# Mutating an antibody against a dioxygenase LigA domain protein

The target is an extradiol ring-cleavage dioxygenase LigAB LigA subunit domain-containing protein from Acidobacteriota.

Target sequence: MAYRDFETFLRNLSKHPDFRAAFKKNKAKVMKEAGLSATEQALVLSGDKAGIRKYMGEKYAAAQEIQID

Starting Fv, with heavy (HC) and light (LC) chains each numbered sequentially: VH: EVQLVQSGGGLVKPGGSLRLSCAASGIIFLVHPFSWVRQAPGKGLEWVSVIDYDRNAYYADSVKGRFTISRDNSKNTLYLQMNSLRAEDTAVYYCARNRFINHIFVGFDYWGQGTLVTVSS VL: DIQMTQSPSSLSASVGDRVTITCRASQSISSYLNWYQQKPGKAPKLLIYAASRLHSGVPSRFSGSGSETEFTLTISSLHPDDFATYYCQQNDIDTPITFGQGTKVEIK

Predicted structure:
């Protein structure tokens, strides 16, 4: 309710075609409006799955399920 | 030029039902949570409900089981279905965007114009 | 639930006065507190978020301070446009959103 984490954003990209379509249409705007930090935005854009896993710590499985272009 | 334009509302008898709508423009609707906040005449603000993209919804105890928040991301529209209405539900109802910065909720930065709901015999 | 108590419930002030409104939480909410201004017949406007951060477009005469359980909104020099009702609002992670009962600032 009062907090939305990076894992939730990655899960929405992984699970929901309309979310992915909006992201692909305007990646920067979607990430900014979803409240991601600059570091998180750079990780998503780079497609660095290992970097995302390190940033997420023990949540690497969720990061592997997303399609990051 | 973000706009939240509300519709619905009116006079209804106790036990009745009413559906409120809130249409958004100027934002990427589907990435944001949205809330309903109400204000009884002459009283303060009361949060009612919130819905996120994944349609996870949360409710204030005073409305649980009677109100249903929903969204249609294809129409950029938020809804509140109000059933089993009581006199104490009489209020102006606002829709509002939940703003997030670095994952923290930082307040309601855009509001609809408000819609009066009156529940009276 | 976290109860938010504002004081005073109302106050009278003149243009140019320094105005301070307090908001107390029934348990610690860190700095997860926002302030709103509302004029009759209008939706609220966000003024301050995260206890002390000024929302975009809000005049610098508004400021917020405090943490944990006690918070203040200050208007350094009251303008005619500032006569309104002010609400605090908490958003601690683990509890439902709640508002204070409001403080009405009236012309003296």
């Amino acid at each position: 309710m009062a907090y939305r984490d990076f894992e939730t954003f990655l899960r929405n990209l992984s699970k929901h075609p309309d979310f992915r379509a909006a992201f692909k249409k305007n990646k920067a705007k979607v990430m900014k409006e979803a409240g991601l930090s600059a570091t998180e935005q750079a990780l998503v854009l780079s497609g660095d799955k290992a970097g995302i896993r390190k940033y997420m710590g023990e949540k690497y499985a969720a990061a592997q399920e997303i399609q990051i272009d | 030029e973000v706009q939240l334009v509300q519709s619905g509302g009116g006079l209804v008898k106790p036990g009745g039902s009413l559906r409120l709508s809130c249409a958004a423009s100027g934002i990427i609707f589907l990435v944001h949570p949205f809330s309903w906040v109400r204000q009884a005449p002459g009283k303060g603000l009361e949060w009612v409900s919130v819905i996120d993209y994944d349609r996870n919804a949360y409710y204030a105890d005073s409305v649980k089981g009677r109100f249903t928040i929903s969204r249609d991301n294809s129409k950029n529209t938020l809804y509140l279905q109000m059933n089993s209405l009581r006199a104490e539900d009489t209020a102006v109802y606002y829709c509002a965007r939940n703003r997030f910065i670095n994952h923290i909720f930082v307040g309601f930065d855009y509001w609809g114009q408000g819609t009066l709901v009156t529940v009276s015999s | 639930d976290i109860q938010m108590t504002q004081s005073p419930s109302s106050l009278s002030a003149s243009v140019g006065d320094r105005v301070t409104i307090t908001c107390r939480a029934s348990q610690s909410i860190s700095s997860y507190l926002n302030w709103y201004q509302q004029k009759p017949g209008k939706a609220p406007k966000l003024l301050i978020y995260a206890a002390s951060r000024l929302h975009s477009g809000v005049p610098s005469r508004f400021s917020g301070s405090g943490s944990e359980t006690e918070f203040t909104l200050t208007i350094s020099s009251l303008h005619p446009d500032d006569f309104a009702t002010y609400y605090c609002q908490q958003n601690d992670i683990d509890t439902p959103i709640t508002f204070g009962q409001g403080t009405k600032v009236e012309i003296k």

All structures and effects on binding here are computed predictions, not measurements.

## The CDR3 loops and HC position 53

The first step combines HC F100L, HC N102I and LC N91K. HC Phe100 rests against target Tyr3 and Arg4, HC Asn102 shares a backbone hydrogen bond with target Gly35, and LC Asn91 grazes target Ala2. Predicted affinity falls, so the starting design remains the parent sequence. The variant cannot be placed reliably on the target, leaving the cause open.

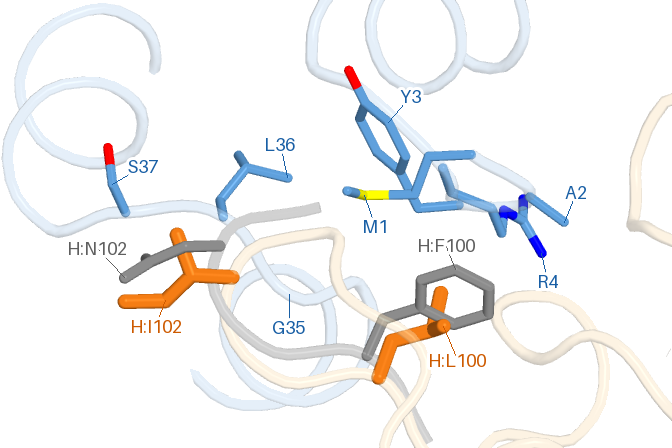
HC F100L and N102I near target Tyr3, Arg4 and Gly35, with old side chains gray, new ones orange and target residues blue. The close-ups each come from a single predicted structure, whose polar contacts are dashed; only those that persist from model to model count as bonds in the text.

Next come HC Y53W and LC I93P. HC Tyr53 touches target Asn12, His16 and Phe19 and hydrogen-bonds to Asp18, while LC Ile93 brushes target Ala2. Predicted binding is essentially unchanged, and neither mutation is kept. The tryptophan lies against a different patch: target Arg4, Thr8, Phe9, Phe19 and Ala34. Salt bridges appear at target Lys15 and Asp18, but one to Arg4 disappears, so gains and losses may cancel.

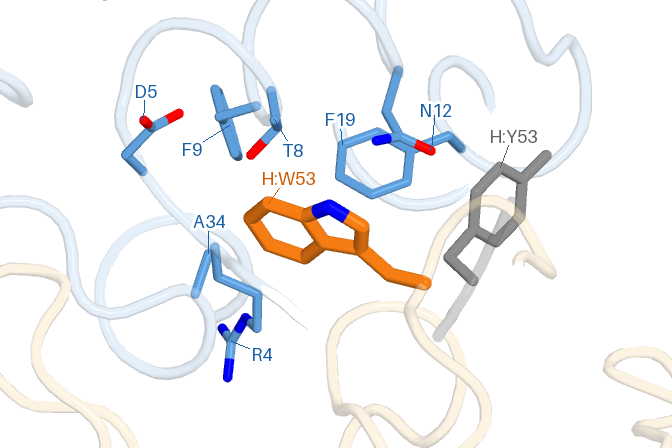
HC Y53W with target Arg4, Thr8, Phe9 and Phe19.

## The loops around target Arg4

HC I28Y, V31L and H103G follow. HC Ile28 contacts target Lys29, Val30 and Glu33, and HC Val31 meets target Arg4, Phe19 and Glu33. HC His103 lies along target residues 3 to 6, hydrogen-bonding to Glu40 and the Arg4 backbone. The set is predicted to impair binding and is dropped. No dependable complex emerges, though glycine necessarily gives up histidine's side-chain bonds.

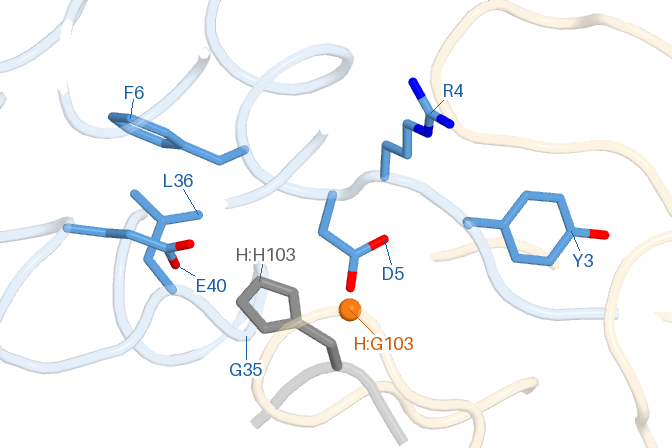
HC H103G beside target Arg4, Asp5, Leu36 and Glu40.

Another step joins HC V31L and H103F, both at contacts with target Arg4, to HC Y53L, at the tyrosine bonded to target Asp18. Predicted binding is reduced, and the parent sequence stands. The binding geometry is uncertain. Phenylalanine offers a ring without histidine's hydrogen-bonding nitrogens, but either companion mutation could also be responsible.

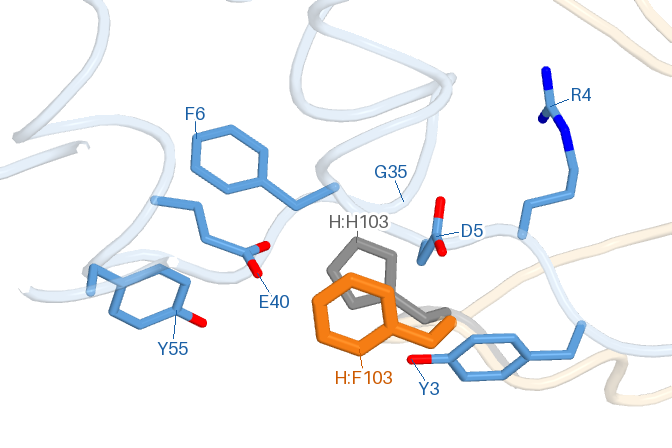
HC H103F laid onto the parent's pose, near target Arg4, Asp5 and Glu40.

HC V50F, HC F105L and LC T95F sit by the target's N-terminus. HC Val50 and LC Thr95 skim target Met1, while HC Phe105 touches target Ala2 and pairs with its backbone. Predicted affinity stays about level, and the mutations are set aside. HC Leu105 pairs with target Met1 instead, and neither new phenylalanine finds steady contact, suggesting that this extra bulk adds little.

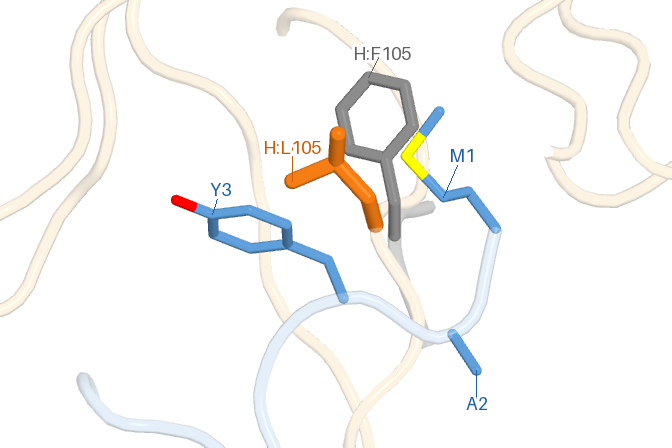
HC F105L with target Met1, Ala2 and Tyr3.

## The surface around target Phe19

The next step makes HC L30I, Y53W and R99N. HC Leu30 touches target Phe19 and Ala22, HC Tyr53 bonds to target Asp18, and HC Arg99 has no lasting target contact. Predicted affinity rises, and this becomes the parent sequence. HC Ile30 meets target Asp18 and Phe19, while HC Trp53 again reaches target Phe9, Phe19 and Ala34. That hydrophobic patch plausibly suits a large indole, but Y53W brought no net gain alongside LC I93P, so it cannot take sole credit.

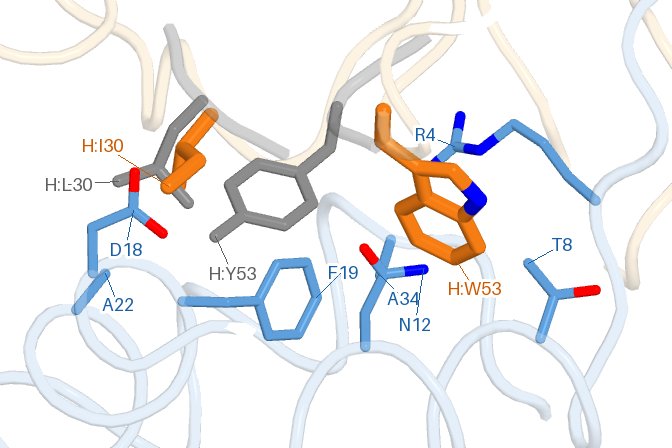
HC Y53W and L30I with target Thr8, Asp18, Phe19 and Ala34.

HC W53Y, D54S and F100Y then alter that tryptophan, an aspartate grazing target Asn12, and the ring against target Arg4. The result is a predicted loss, and none is retained. HC Tyr53 returns to target His16 and Asp18, HC Ser54 hydrogen-bonds to target Asn12, and HC Tyr100 still meets target Arg4. Vacating the hydrophobic patch may cost more than the new bonds supply.

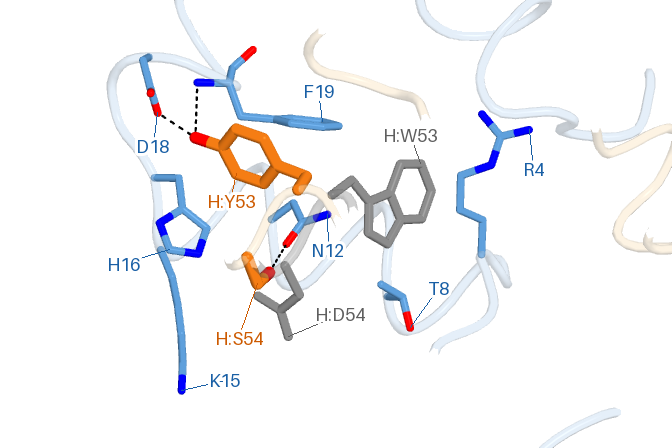
HC W53Y and D54S near target Asn12, His16, Asp18 and Phe19.

HC I30V and Y58W are tried together. HC Ile30 lies against target Asp18 and Phe19, and HC Tyr58 against target Met1 and Ala2. The pair is predicted to impair binding and is discarded. Valine keeps only target Phe19, and tryptophan only target Met1. Thinner packing may explain the result, despite new polar contacts with target Arg11 and Asp18.

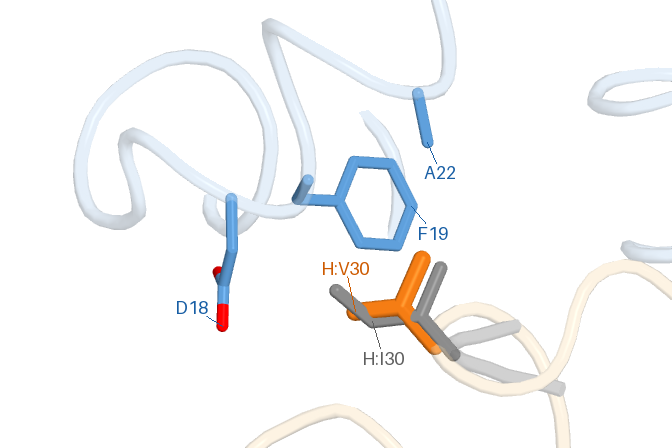
HC I30V with target Asp18, Phe19 and Ala22.

HC I30E, HC F100M and LC I93V replace the isoleucine on target Asp18 and Phe19, the ring on target Arg4, and a faint contact with target Met1. Predicted affinity falls sharply, so the parent sequence stays. There is no trustworthy structure to inspect. Repulsion between glutamate and target Asp18 is one possibility, and losing an aromatic face beside arginine is another.

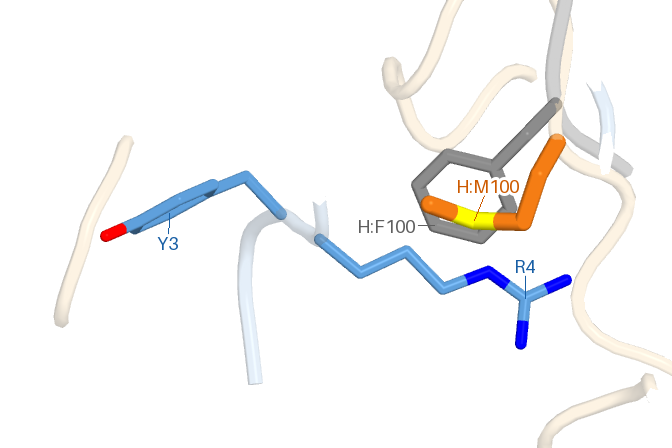
HC F100M beside target Tyr3 and Arg4.

## CDR-H1 and CDR-H2 at target Glu33 and Asn12

The following step brings HC I27M, D54S and Y58I. HC Ile27 and Asp54 only brush target Glu33 and Asn12, respectively, while HC Tyr58 covers target Met1 and Ala2. Predicted binding is improved, and all three enter the parent sequence. HC Met27 stays peripheral, and HC Ile58 holds target Met1. Hydrogen bonds form from HC Ser54, Trp53 and Asn73 to target Asn12, Thr8 and Asp18, respectively. These may outweigh a lost backbone bond to target Gly35, though D54S also featured in an earlier predicted loss.

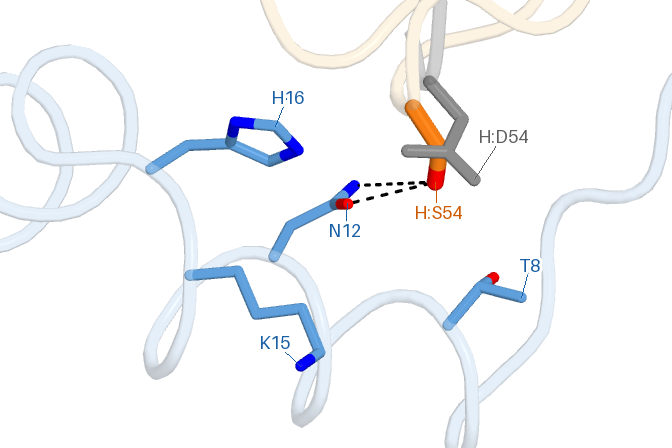
HC D54S near target Thr8, Asn12, Lys15 and His16.

HC V31W, P33Q and H103Y come next. HC Val31 nestles against target Phe19, Glu33 and Ala34, HC Pro33 touches target Arg4, and HC His103 bonds to target Arg4 and Glu40. A large predicted loss rules the set out. The complex is too uncertain to read, but the bigger side chains may crowd closely fitted sites.

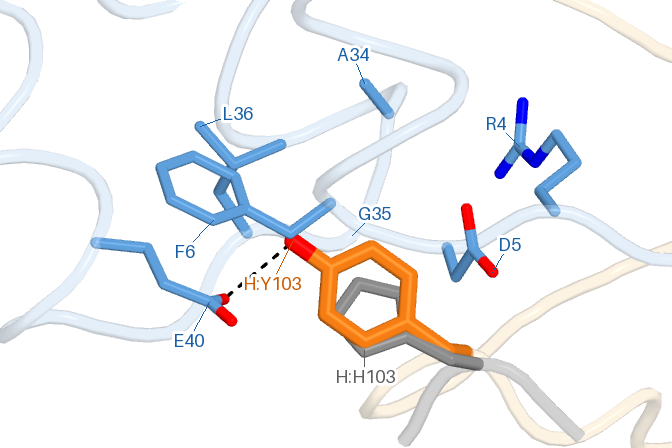
HC H103Y with target Arg4, Asp5 and Glu40.

HC M27I, V31L and W53Y change the methionine skimming target Glu33, the valine against target Phe19 and Ala34, and the tryptophan bonded to target Thr8. Predicted binding is greatly reduced, and the parent sequence is retained. Without a reliable placement, the reason is unclear. Every variant carrying V31L has ranked lower, hinting at limited room, although removing the indole could matter too.

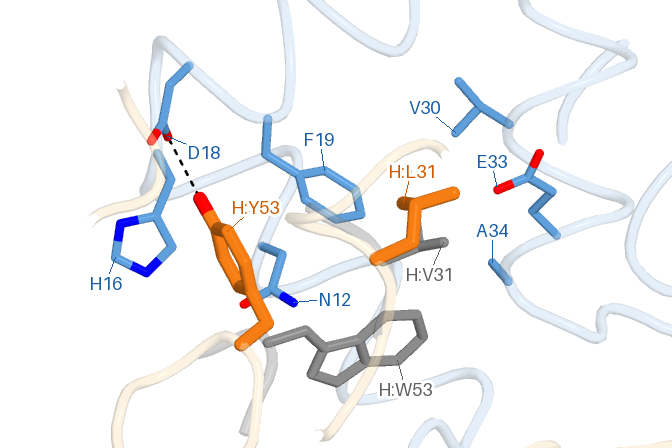
HC W53Y and V31L near target Asn12, Phe19, Glu33 and Ala34.

## The contacts at target Tyr3 and Val30

HC I28M is then paired with HC D52N. HC Ile28 contacts target Lys29 and Glu33, while HC Asp52 scarcely reaches target Ala2 and Tyr3. This step is predicted to improve binding, and both mutations carry forward. HC Met28 adds contact with target Val30. HC Asn52 rests on target Tyr3 and hydrogen-bonds to the backbone of target Met1 and Tyr3. Its amide can donate hydrogen bonds, unlike a charged aspartate, which may suit this stretch of backbone.

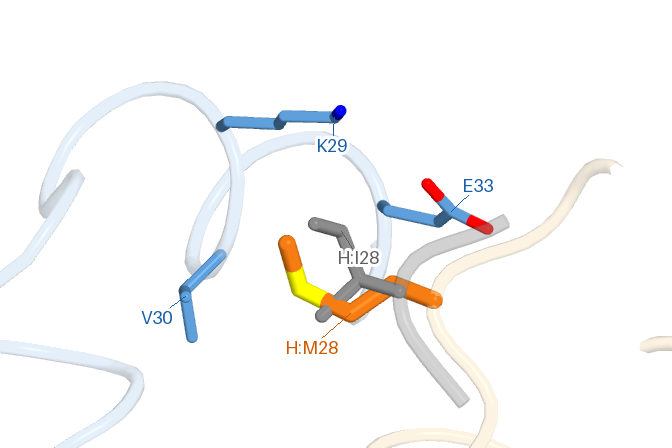
HC I28M with target Lys29, Val30 and Glu33.

Another step combines HC V31K, W53Y and F100Y. HC Val31 touches target Glu33 and Ala34, HC Trp53 occupies the patch around target Phe9, and HC Phe100 lies along target Ala2 to Arg4. Predicted affinity falls steeply, and nothing is kept. No convincing arrangement is found. Lysine might seem to complement target Glu33, but its length and charge may fit poorly here, and its effect cannot be separated from the others.

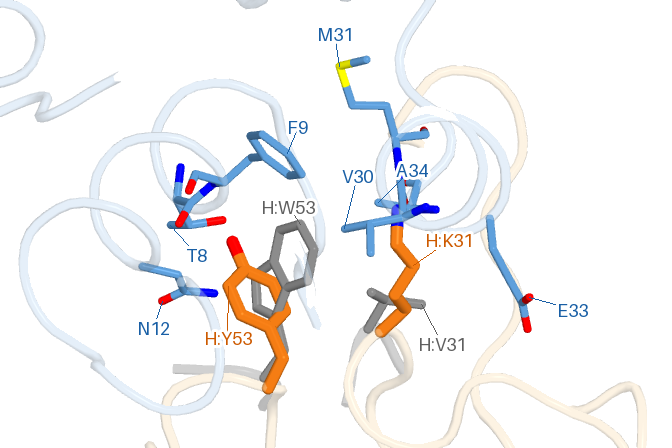
HC W53Y and V31K laid onto the parent's pose, near target Thr8, Phe9, Glu33 and Ala34.

HC M27I, M28L and S54D follow. HC Met27 grazes target Glu33, and HC Met28 spans target Lys29, Val30 and Glu33. HC Ser54 touches target Tyr3 and bonds to target Asn12. A predicted gain makes this the parent sequence. HC Ile27 has no steady target contact, HC Leu28 preserves the packing, and HC Asp54 hydrogen-bonds to target Tyr3. LC Ile93 gains a backbone bond to target Met1, while hydrogen bonds to target Glu33 are lost. Since both D54S and its reversal accompany predicted gains, the preference at HC 54 may depend on its neighbors.

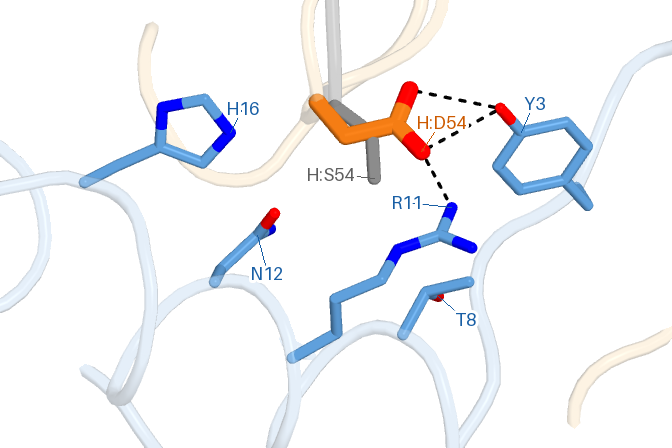
HC S54D near target Tyr3, Thr8 and Asn12.

## The whole interface

The best design carries HC I28L, L30I, D52N, Y53W, Y58I and R99N, and its predicted binding is far better than that of the starting Fv.

Its sequence: VH: EVQLVQSGGGLVKPGGSLRLSCAASGILFIVHPFSWVRQAPGKGLEWVSVINWDRNAIYADSVKGRFTISRDNSKNTLYLQMNSLRAEDTAVYYCARNNFINHIFVGFDYWGQGTLVTVSS VL: DIQMTQSPSSLSASVGDRVTITCRASQSISSYLNWYQQKPGKAPKLLIYAASRLHSGVPSRFSGSGSETEFTLTISSLHPDDFATYYCQQNDIDTPITFGQGTKVEIK

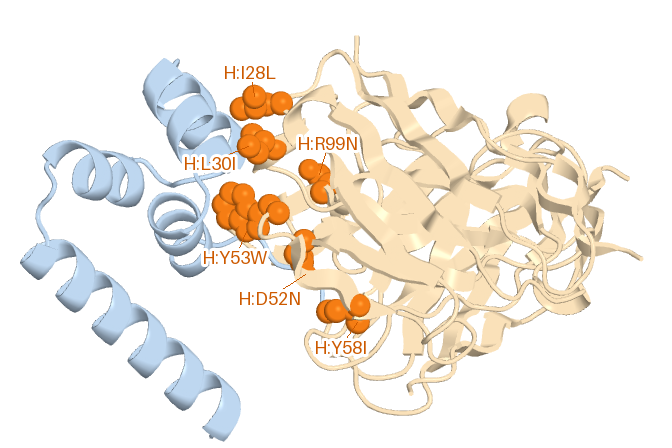
The final complex, with the target pale blue, the binder pale orange and side chains that differ from the start as orange spheres.

The predictions favor an interface carried mainly by the heavy chain, though every step changes several residues, so individual preferences are inferences. They point to tryptophan at HC 53 against target Phe9, Phe19 and Ala34, with a hydrogen bond to Thr8. Aliphatic side chains suit HC 28 by target Val30, HC 30 by target Phe19 and HC 58 by target Met1. Hydrogen-bonding residues suit the site around target Tyr3, with asparagine at HC 52 and aspartate at HC 54.

The predictions also favor keeping compact HC Val31 against target Glu33 and Ala34, aromatic HC Phe100 beside target Arg4, and HC His103 bridging target Arg4 and Glu40. They argue against enlarging HC 31, replacing HC Phe100 or His103, returning HC Trp53 to tyrosine, or putting a shorter or acidic side chain at HC 30.